# Recognition of a DUF4351 helical surface by a minibinder

The target is a DUF4351 domain-containing protein from Cyanobacteriota, and the sequence used may represent just one domain. Its site is a helical surface where exposed leucines lie beside arginines and small polar residues. All structures and outcomes here are computational predictions, and none comes from an assay.

Target sequence: MNLSPAYLQQREEWRQEAKQEGRQEGRQEGQLLLITSLLEGRFGSLDAELSGAVEKIAKFPIAERSQLLLSLGSLSREELLERLRNRE

Starting binder, 93 residues: PDYLELLAALGPEDSDLAMAALAAILQTAPDDGFNADEVAEAFEDYSKAEIEQILNTVAQHVKDDKAPLRKLRRLYRKFDIPEPEFVKAQLAQ

Folding the sequences together gives this model.
Amino acid sequence: MNLSPAYLQQREEWRQEAKQEGRQEGRQEGQLLLITSLLEGRFGSLDAELSGAVEKIAKFPIAERSQLLLSLGSLSREELLERLRNRE
Amino acid sequence: PDYLELLAALGPEDSDLAMAALAAILQTAPDDGFNADEVAEAFEDYSKAEIEQILNTVAQHVKDDKAPLRKLRRLYRKFDIPEPEFVKAQLAQ
Repeated sequence: MNLSPAYLQQREEWRQEAKQEGRQEGRQEGQLLLITSLLEGRFGSLDAELSGAVEKIAKFPIAERSQLLLSLGSLSREELLERLRNRE
Repeated sequence: PDYLELLAALGPEDSDLAMAALAAILQTAPDDGFNADEVAEAFEDYSKAEIEQILNTVAQHVKDDKAPLRKLRRLYRKFDIPEPEFVKAQLAQ
């Protein structure tokens, strides 16, 4: 085990707050954070265009979001942005 | 990025993101740094059927790479879920 104890405790607090208050915002923030982290893992630091892609990807229908995020390793930056523009 | 902490913050309603996070963990973790117990704890709120769907989907995605498949085998065993035949066949090669 090498998850940070501080991060484990913070994660548990996020889960408890979301359940207790029933807030959709906590789940949405978690979704955006994960998508951001996946893009950063693929492309490094995100510029303004890639940072703007995070919210667009979060709004995709679930099946399309899954396909896109699982295939990130095979997409160039330009191919990703082209998919987002074609969907607008 | 710490994909495991992010995965652990998700629930079954976000299973597509869980699949992506798990795939990222399997593809980036070194074999000696992969902790199947910690990964299994991230799925504490999921049913066995939901976990099986996630594992099978990710296995299909990474099916050409033995290292992620070996890590998935440990998860299949941890959850007591039979691994698909294509995983057995691929790892036998």

Initially, the binder's Tyr3 and Leu6, in helix 1, cover target Leu33, Leu34, Ser37 and Leu38. The following loop presents Glu13 and Asp14 to target Arg27. Helix 2 spans target Leu34, Arg65 and Leu69, and His61 in helix 4 reaches target Leu70. Each candidate carries swaps in the binder and is compared with the working design, the best design so far.

## Helix 2 and the preceding loop

The candidate p.Ala20Ile + p.Asn35Asp is a poorer predicted binder. Binder Ala20 rests against target Leu69, while Asn35 has no lasting contact. The variant has no reliable modelled placement. A branched isoleucine may crowd the interface, but its effect is not isolated.

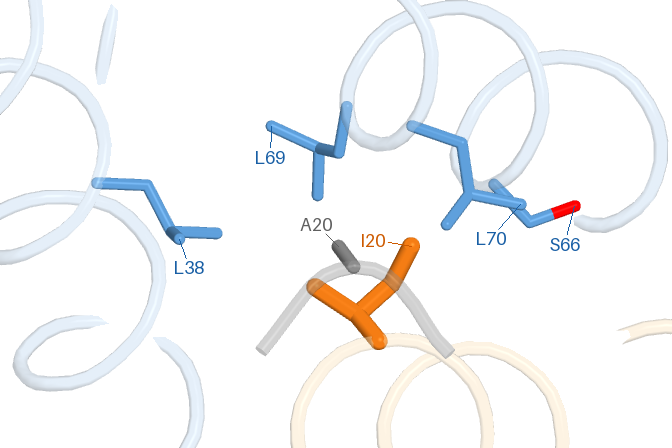
The p.Ala20Ile swap is shown near target Leu38, Ser66, Leu69 and Leu70, with the old side chain gray, the new one orange and target residues blue. In every panel, a dashed line is a polar contact in that particular model; the text counts only contacts that most of the models share.

The combination p.Ala8Glu + p.Leu10Lys + p.Glu13Arg + p.His61Asn is predicted to impair binding. It replaces the glutamate paired with target Arg27 and the histidine touching target Leu70. No dependable structure emerges, though two new positive charges near an arginine could be repulsive.

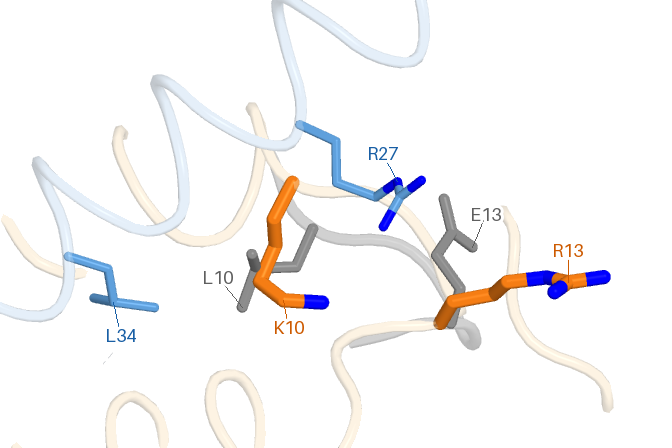
Swaps p.Glu13Arg and p.Leu10Lys appear with target Arg27 and Leu34.

Next, p.Ala8Trp + p.Ala24Tyr is predicted to be deleterious. Binder Ala8 makes no persistent contact, and Ala24 only grazes target Leu38. The aromatic rings may be too bulky, but the variant's placement is too uncertain to tell. The start remains the working design.

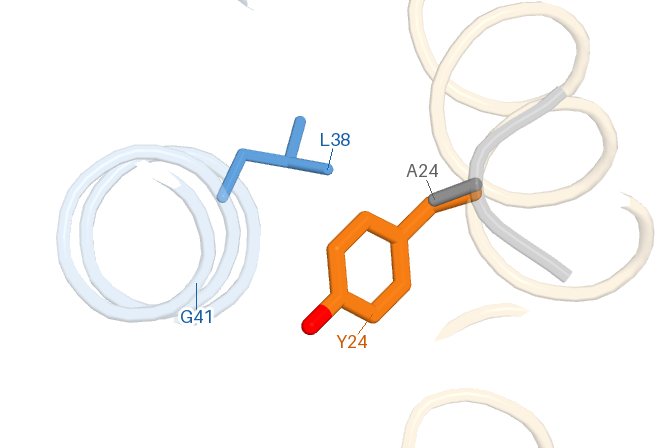
The p.Ala24Tyr swap is drawn beside target Leu38 and Gly41.

## Around target Leu70 and Leu38

The pair p.Asp2Ser + p.His61Tyr is predicted to improve binding greatly and becomes the working design. Binder Tyr61 still lies against target Leu70, though without histidine's hydrogen bond to that backbone. Binder Met19 now joins it there, while Pro1 leaves target Ser37. Position 2 has no stable contact in either form, so better burial of the leucine is a plausible cause, although the swaps are not separated.

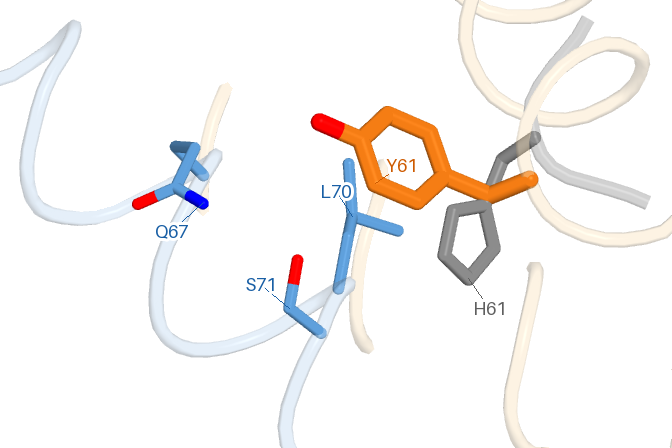
The p.His61Tyr swap appears with target Gln67, Leu70 and Ser71.

The candidate p.Ala23Lys + p.Ala24Gln is a much better predicted binder, and both swaps are carried forward. Where the helix 2 alanines scarcely reach the target, Lys23 meets target Leu70 and Gln24 meets target Leu38. Their methylene groups probably supply the nonpolar surface that leucines suit. Binder Tyr3 also gains target Leu34, and Asp45 pairs with target Lys19. Binder Glu13 loses its salt bridge, and Ala20 its contact with target Leu69.

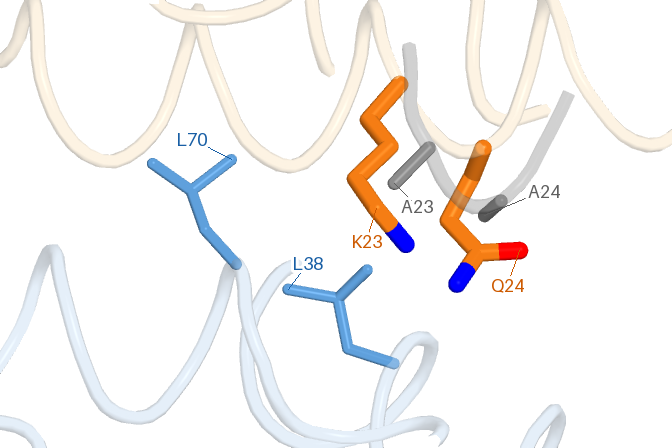
Swaps p.Ala23Lys and p.Ala24Gln are shown with target Leu38 and Leu70.

The set p.Glu5Asp + p.Gln24Ala + p.Gln27Glu + p.Leu55Gln is predicted to be beneficial and becomes the working design. Restoring binder Ala24 gives up most contact with target Leu38, and Tyr3 releases target Leu34, but Lys23 gains a hydrogen bond to the backbone of target Leu70. The other swapped positions have no regular partners on the target. Gln24 thus appears dispensable, though no single swap can take the credit.

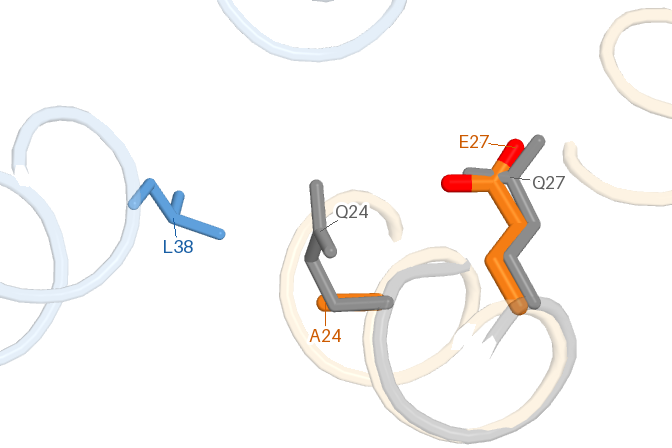
Swaps p.Gln24Ala and p.Gln27Glu are drawn with target Leu38.

## Helix 1 and the centre of the site

The pair p.Leu6Pro + p.Tyr61Trp is predicted to destabilize the complex. Binder Pro6 keeps target Leu33 and Leu34 and adds target Gly30, while Trp61 stays on target Leu70. However, the binder shifts. Its first two residues gain contacts as Tyr3 loses its hydrogen bond, Asp16 leaves target Ile62 and Met19 leaves target Leu70. Proline lacks a backbone NH and may distort helix 1.

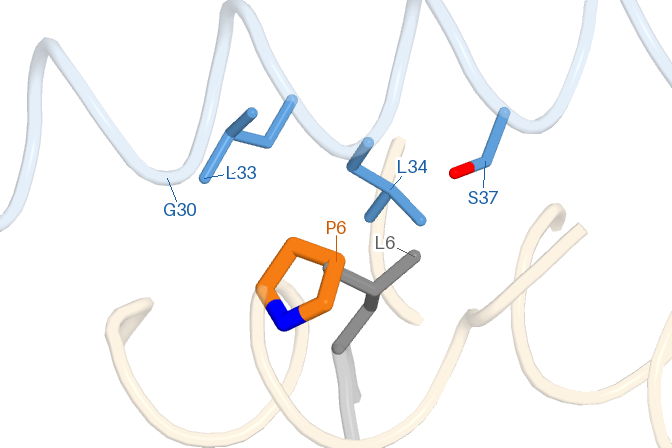
The p.Leu6Pro swap appears with target Gly30, Leu33, Leu34 and Ser37.

The candidate p.Glu13Asn + p.Asp16Val + p.Leu17Tyr + p.Lys23Trp is a far poorer predicted binder. It removes the side chains that form a salt bridge with target Arg65 and a hydrogen bond with target Leu70. It also enlarges binder residue 17, which sits among target Gln31, Leu34 and Arg65. Without a trustworthy structure, lost polar pairing and crowding remain conjectures.

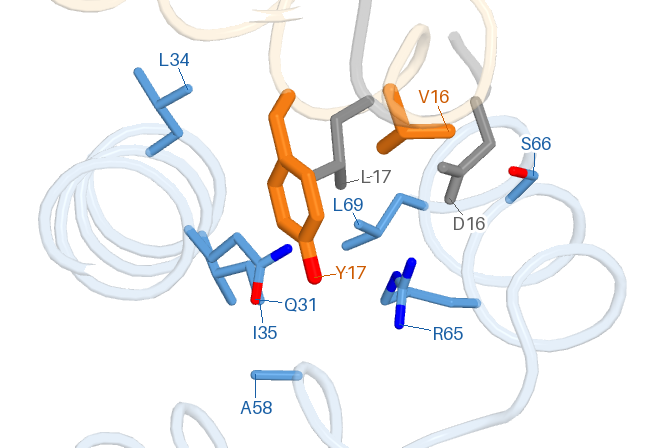
Swaps p.Leu17Tyr and p.Asp16Val are shown among target Gln31, Leu34, Ile35, Arg65, Ser66 and Leu69.

Together, p.Asp16Gln + p.Leu17Met are predicted to impair binding. Binder Gln16 trades the salt bridge with target Arg65 for a hydrogen bond to target Ser66. Met17 reaches further, to target Ile35 and Leu69, while binder Asp14 fits less closely against target Arg27 and Gln31. The added contacts apparently do not repay these losses.

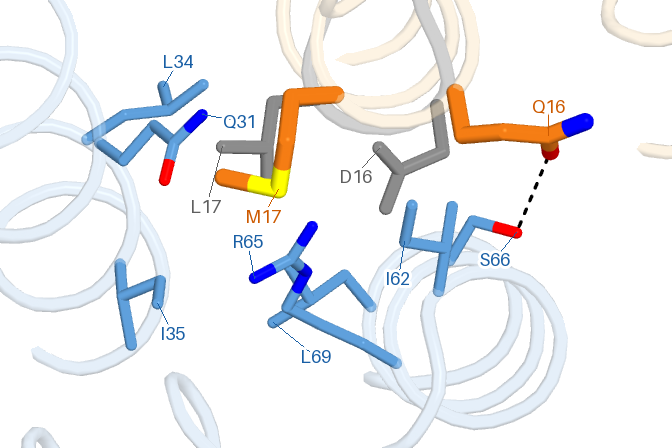
Swaps p.Leu17Met and p.Asp16Gln appear among target Gln31, Leu34, Ile35, Ile62, Arg65, Ser66 and Leu69.

The set p.Leu6Gln + p.Asp16Leu + p.Ala21Gly + p.Tyr61Arg is predicted to be severely damaging. In the working design, Leu6 and Ala21 cover target Leu34, Asp16 pairs with target Arg65, and Tyr61 covers target Leu70. The variant cannot be placed reliably, perhaps because nonpolar cover and charge pairing suffer together, while glycine tends to loosen helices.

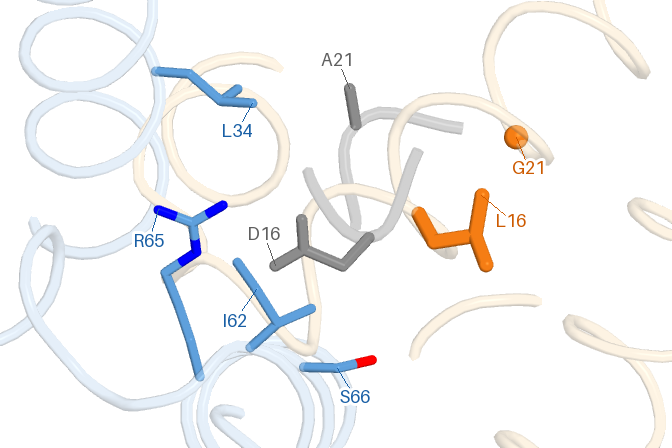
Swaps p.Asp16Leu and p.Ala21Gly are overlaid on the working design's pose, beside target Leu34, Ile62, Arg65 and Ser66.

## The target's arginines and neighbouring leucines

The pair p.Leu17Phe + p.Asp45His is predicted to destabilize the complex greatly. Binder Phe17 adds target Ile62, Ser66 and Leu69 to leucine's contacts, but the binder moves. Helix 2 gains contacts while Tyr3 loses its hydrogen bond and its hold on target Leu38. His45 also forfeits the salt bridge that Asp45 makes with target Arg23 in the working design. Either the ring's bulk or the missing charge could be responsible.

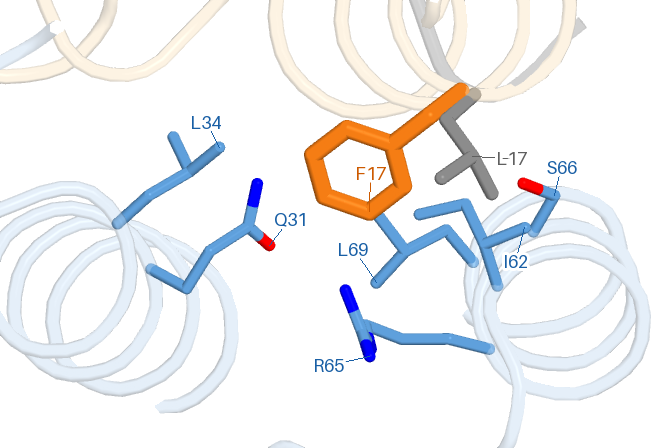
The p.Leu17Phe swap is shown with the old binder superimposed on the new pose, among target Gln31, Leu34, Ile62, Arg65, Ser66 and Leu69.

The combination p.Tyr3Phe + p.Leu6Arg + p.Ala21Glu + p.Lys23Glu is predicted to be strongly deleterious. It puts charges at two binder positions touching target Leu34 and reverses the charge beside target Leu70. No convincing arrangement is found, but burying charges against leucine would probably be costly, and a glutamate side chain cannot donate lysine's hydrogen bond.

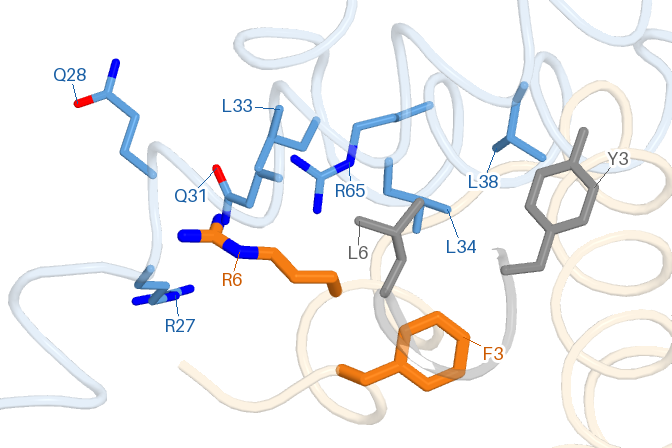
Swaps p.Leu6Arg and p.Tyr3Phe are overlaid on the working design's pose, with target residues including Leu33, Leu34 and Leu38.

With p.Asp16Ala + p.Asp45Gly, the candidate is a much poorer predicted binder. Binder Ala16 still touches target Ile62 and Ser66, but the replaced aspartates' salt bridges to target Arg65 and Arg23 disappear. Binder Asp14 switches from target Arg27 to target Arg65, and Glu13 pairs with target Arg27. This rearrangement seems unable to make up for two missing carboxylates.

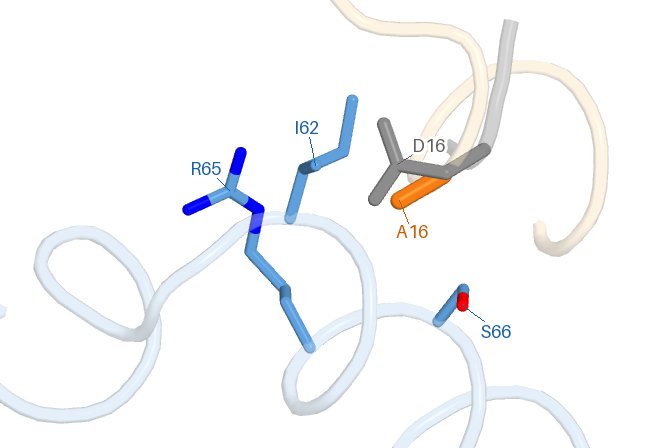
The p.Asp16Ala swap appears with target Ile62, Arg65 and Ser66.

The set p.Leu6Gln + p.Asp14Leu + p.Leu17Met + p.Lys23Met is predicted to impair binding severely. Leucine cannot reproduce binder Asp14's salt bridge to target Arg27 or its hydrogen bond to target Gln31. Met23 lacks lysine's donor group, and Gln6 makes a nonpolar contact position polar. Any of these could matter, since the bound geometry is unresolved.

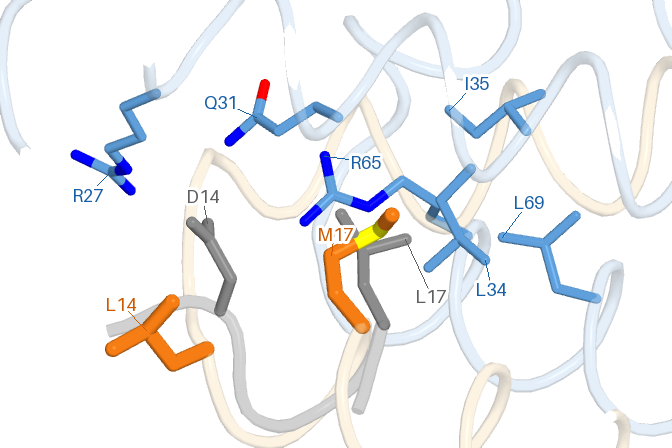
Swaps p.Leu17Met and p.Asp14Leu are overlaid on the working design's pose, near target Arg27, Gln31, Leu34, Ile35, Arg65 and Leu69.

The pair p.Leu6Ala + p.Ala21Leu is predicted to be highly damaging. Binder Ala6 keeps target Leu34 but loses target Leu33, whereas Leu21 adds target Leu38. Despite gains elsewhere, binder Asp14 loses its close fit against target Arg27 and Gln31. Bulk on helix 2 apparently cannot substitute for bulk on helix 1.

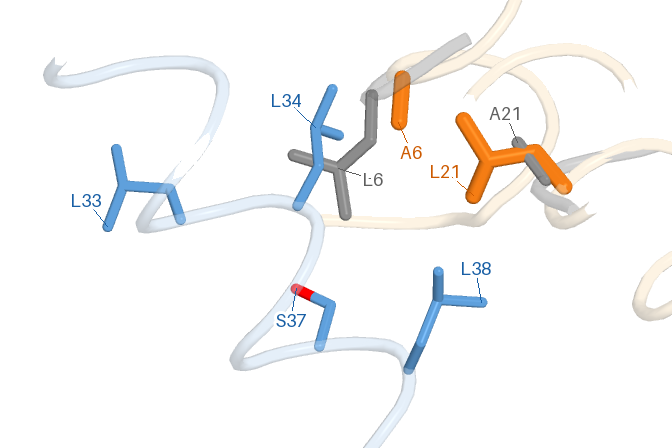
Swaps p.Leu6Ala and p.Ala21Leu are drawn with target Leu33, Leu34, Ser37 and Leu38.

The candidate p.Leu6Glu + p.Asp16Glu + p.Ala24Val + p.Thr57Ser is a far poorer predicted binder. Binder Glu16 preserves aspartate's contacts, Val24 meets target Leu38, and Ser57 gives up only a glancing touch on target Leu70. Glu6 forms a hydrogen bond with target Ser37, while binder Tyr3 loses its own. The contacts alone hardly explain so large a decline, although holding a carboxylate against target Leu33 and Leu34 may contribute.

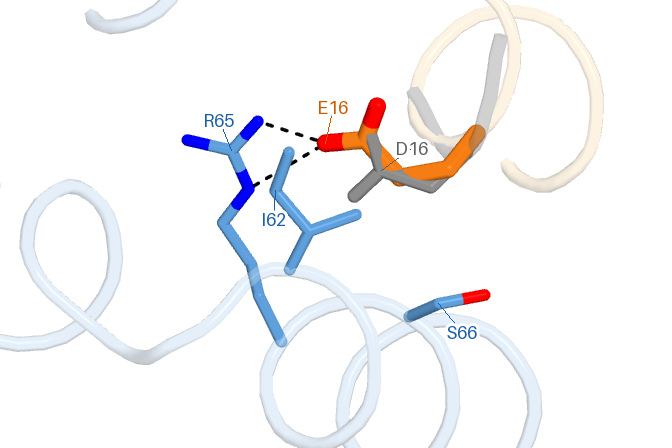
The p.Asp16Glu swap is shown with target Ile62, Arg65 and Ser66.

## The interface as a whole

The best design is the one produced by p.Glu5Asp + p.Gln24Ala + p.Gln27Glu + p.Leu55Gln. It is a far better predicted binder than the start, with a confidently modelled interface. Its net changes are p.Asp2Ser + p.Glu5Asp + p.Ala23Lys + p.Gln27Glu + p.Leu55Gln + p.His61Tyr.

Final sequence: PSYLDLLAALGPEDSDLAMAALKAILETAPDDGFNADEVAEAFEDYSKAEIEQIQNTVAQYVKDDKAPLRKLRRLYRKFDIPEPEFVKAQLAQ

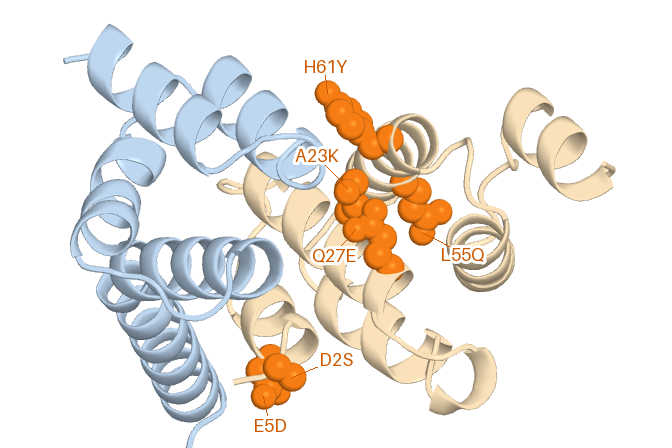
The final complex is shown with the target pale blue, the binder pale orange and side chains that differ from the start as orange spheres.

The predictions favor a closely fitted nonpolar centre: binder Leu6, Leu17 and a small Ala21 around target Leu34, with Tyr3 covering target Leu38 and hydrogen bonding to the backbone of target Ser37. Beside it they favor carboxylates, with binder Asp14, Asp16 and Asp45 facing target Arg27, Arg65 and Arg23, respectively. Target Leu70 is best served by the binder's aromatic Tyr61, nonpolar Met19 and Lys23, whose long side chain both covers the leucine and hydrogen bonds to its backbone.

Candidates fare worse in the predictions when they remove those acids, put polar, charged or shorter residues at position 6, or enlarge positions 17, 20 or 21, even where contacts are added. Because every candidate combines swaps, these preferences are inferred from patterns across the series.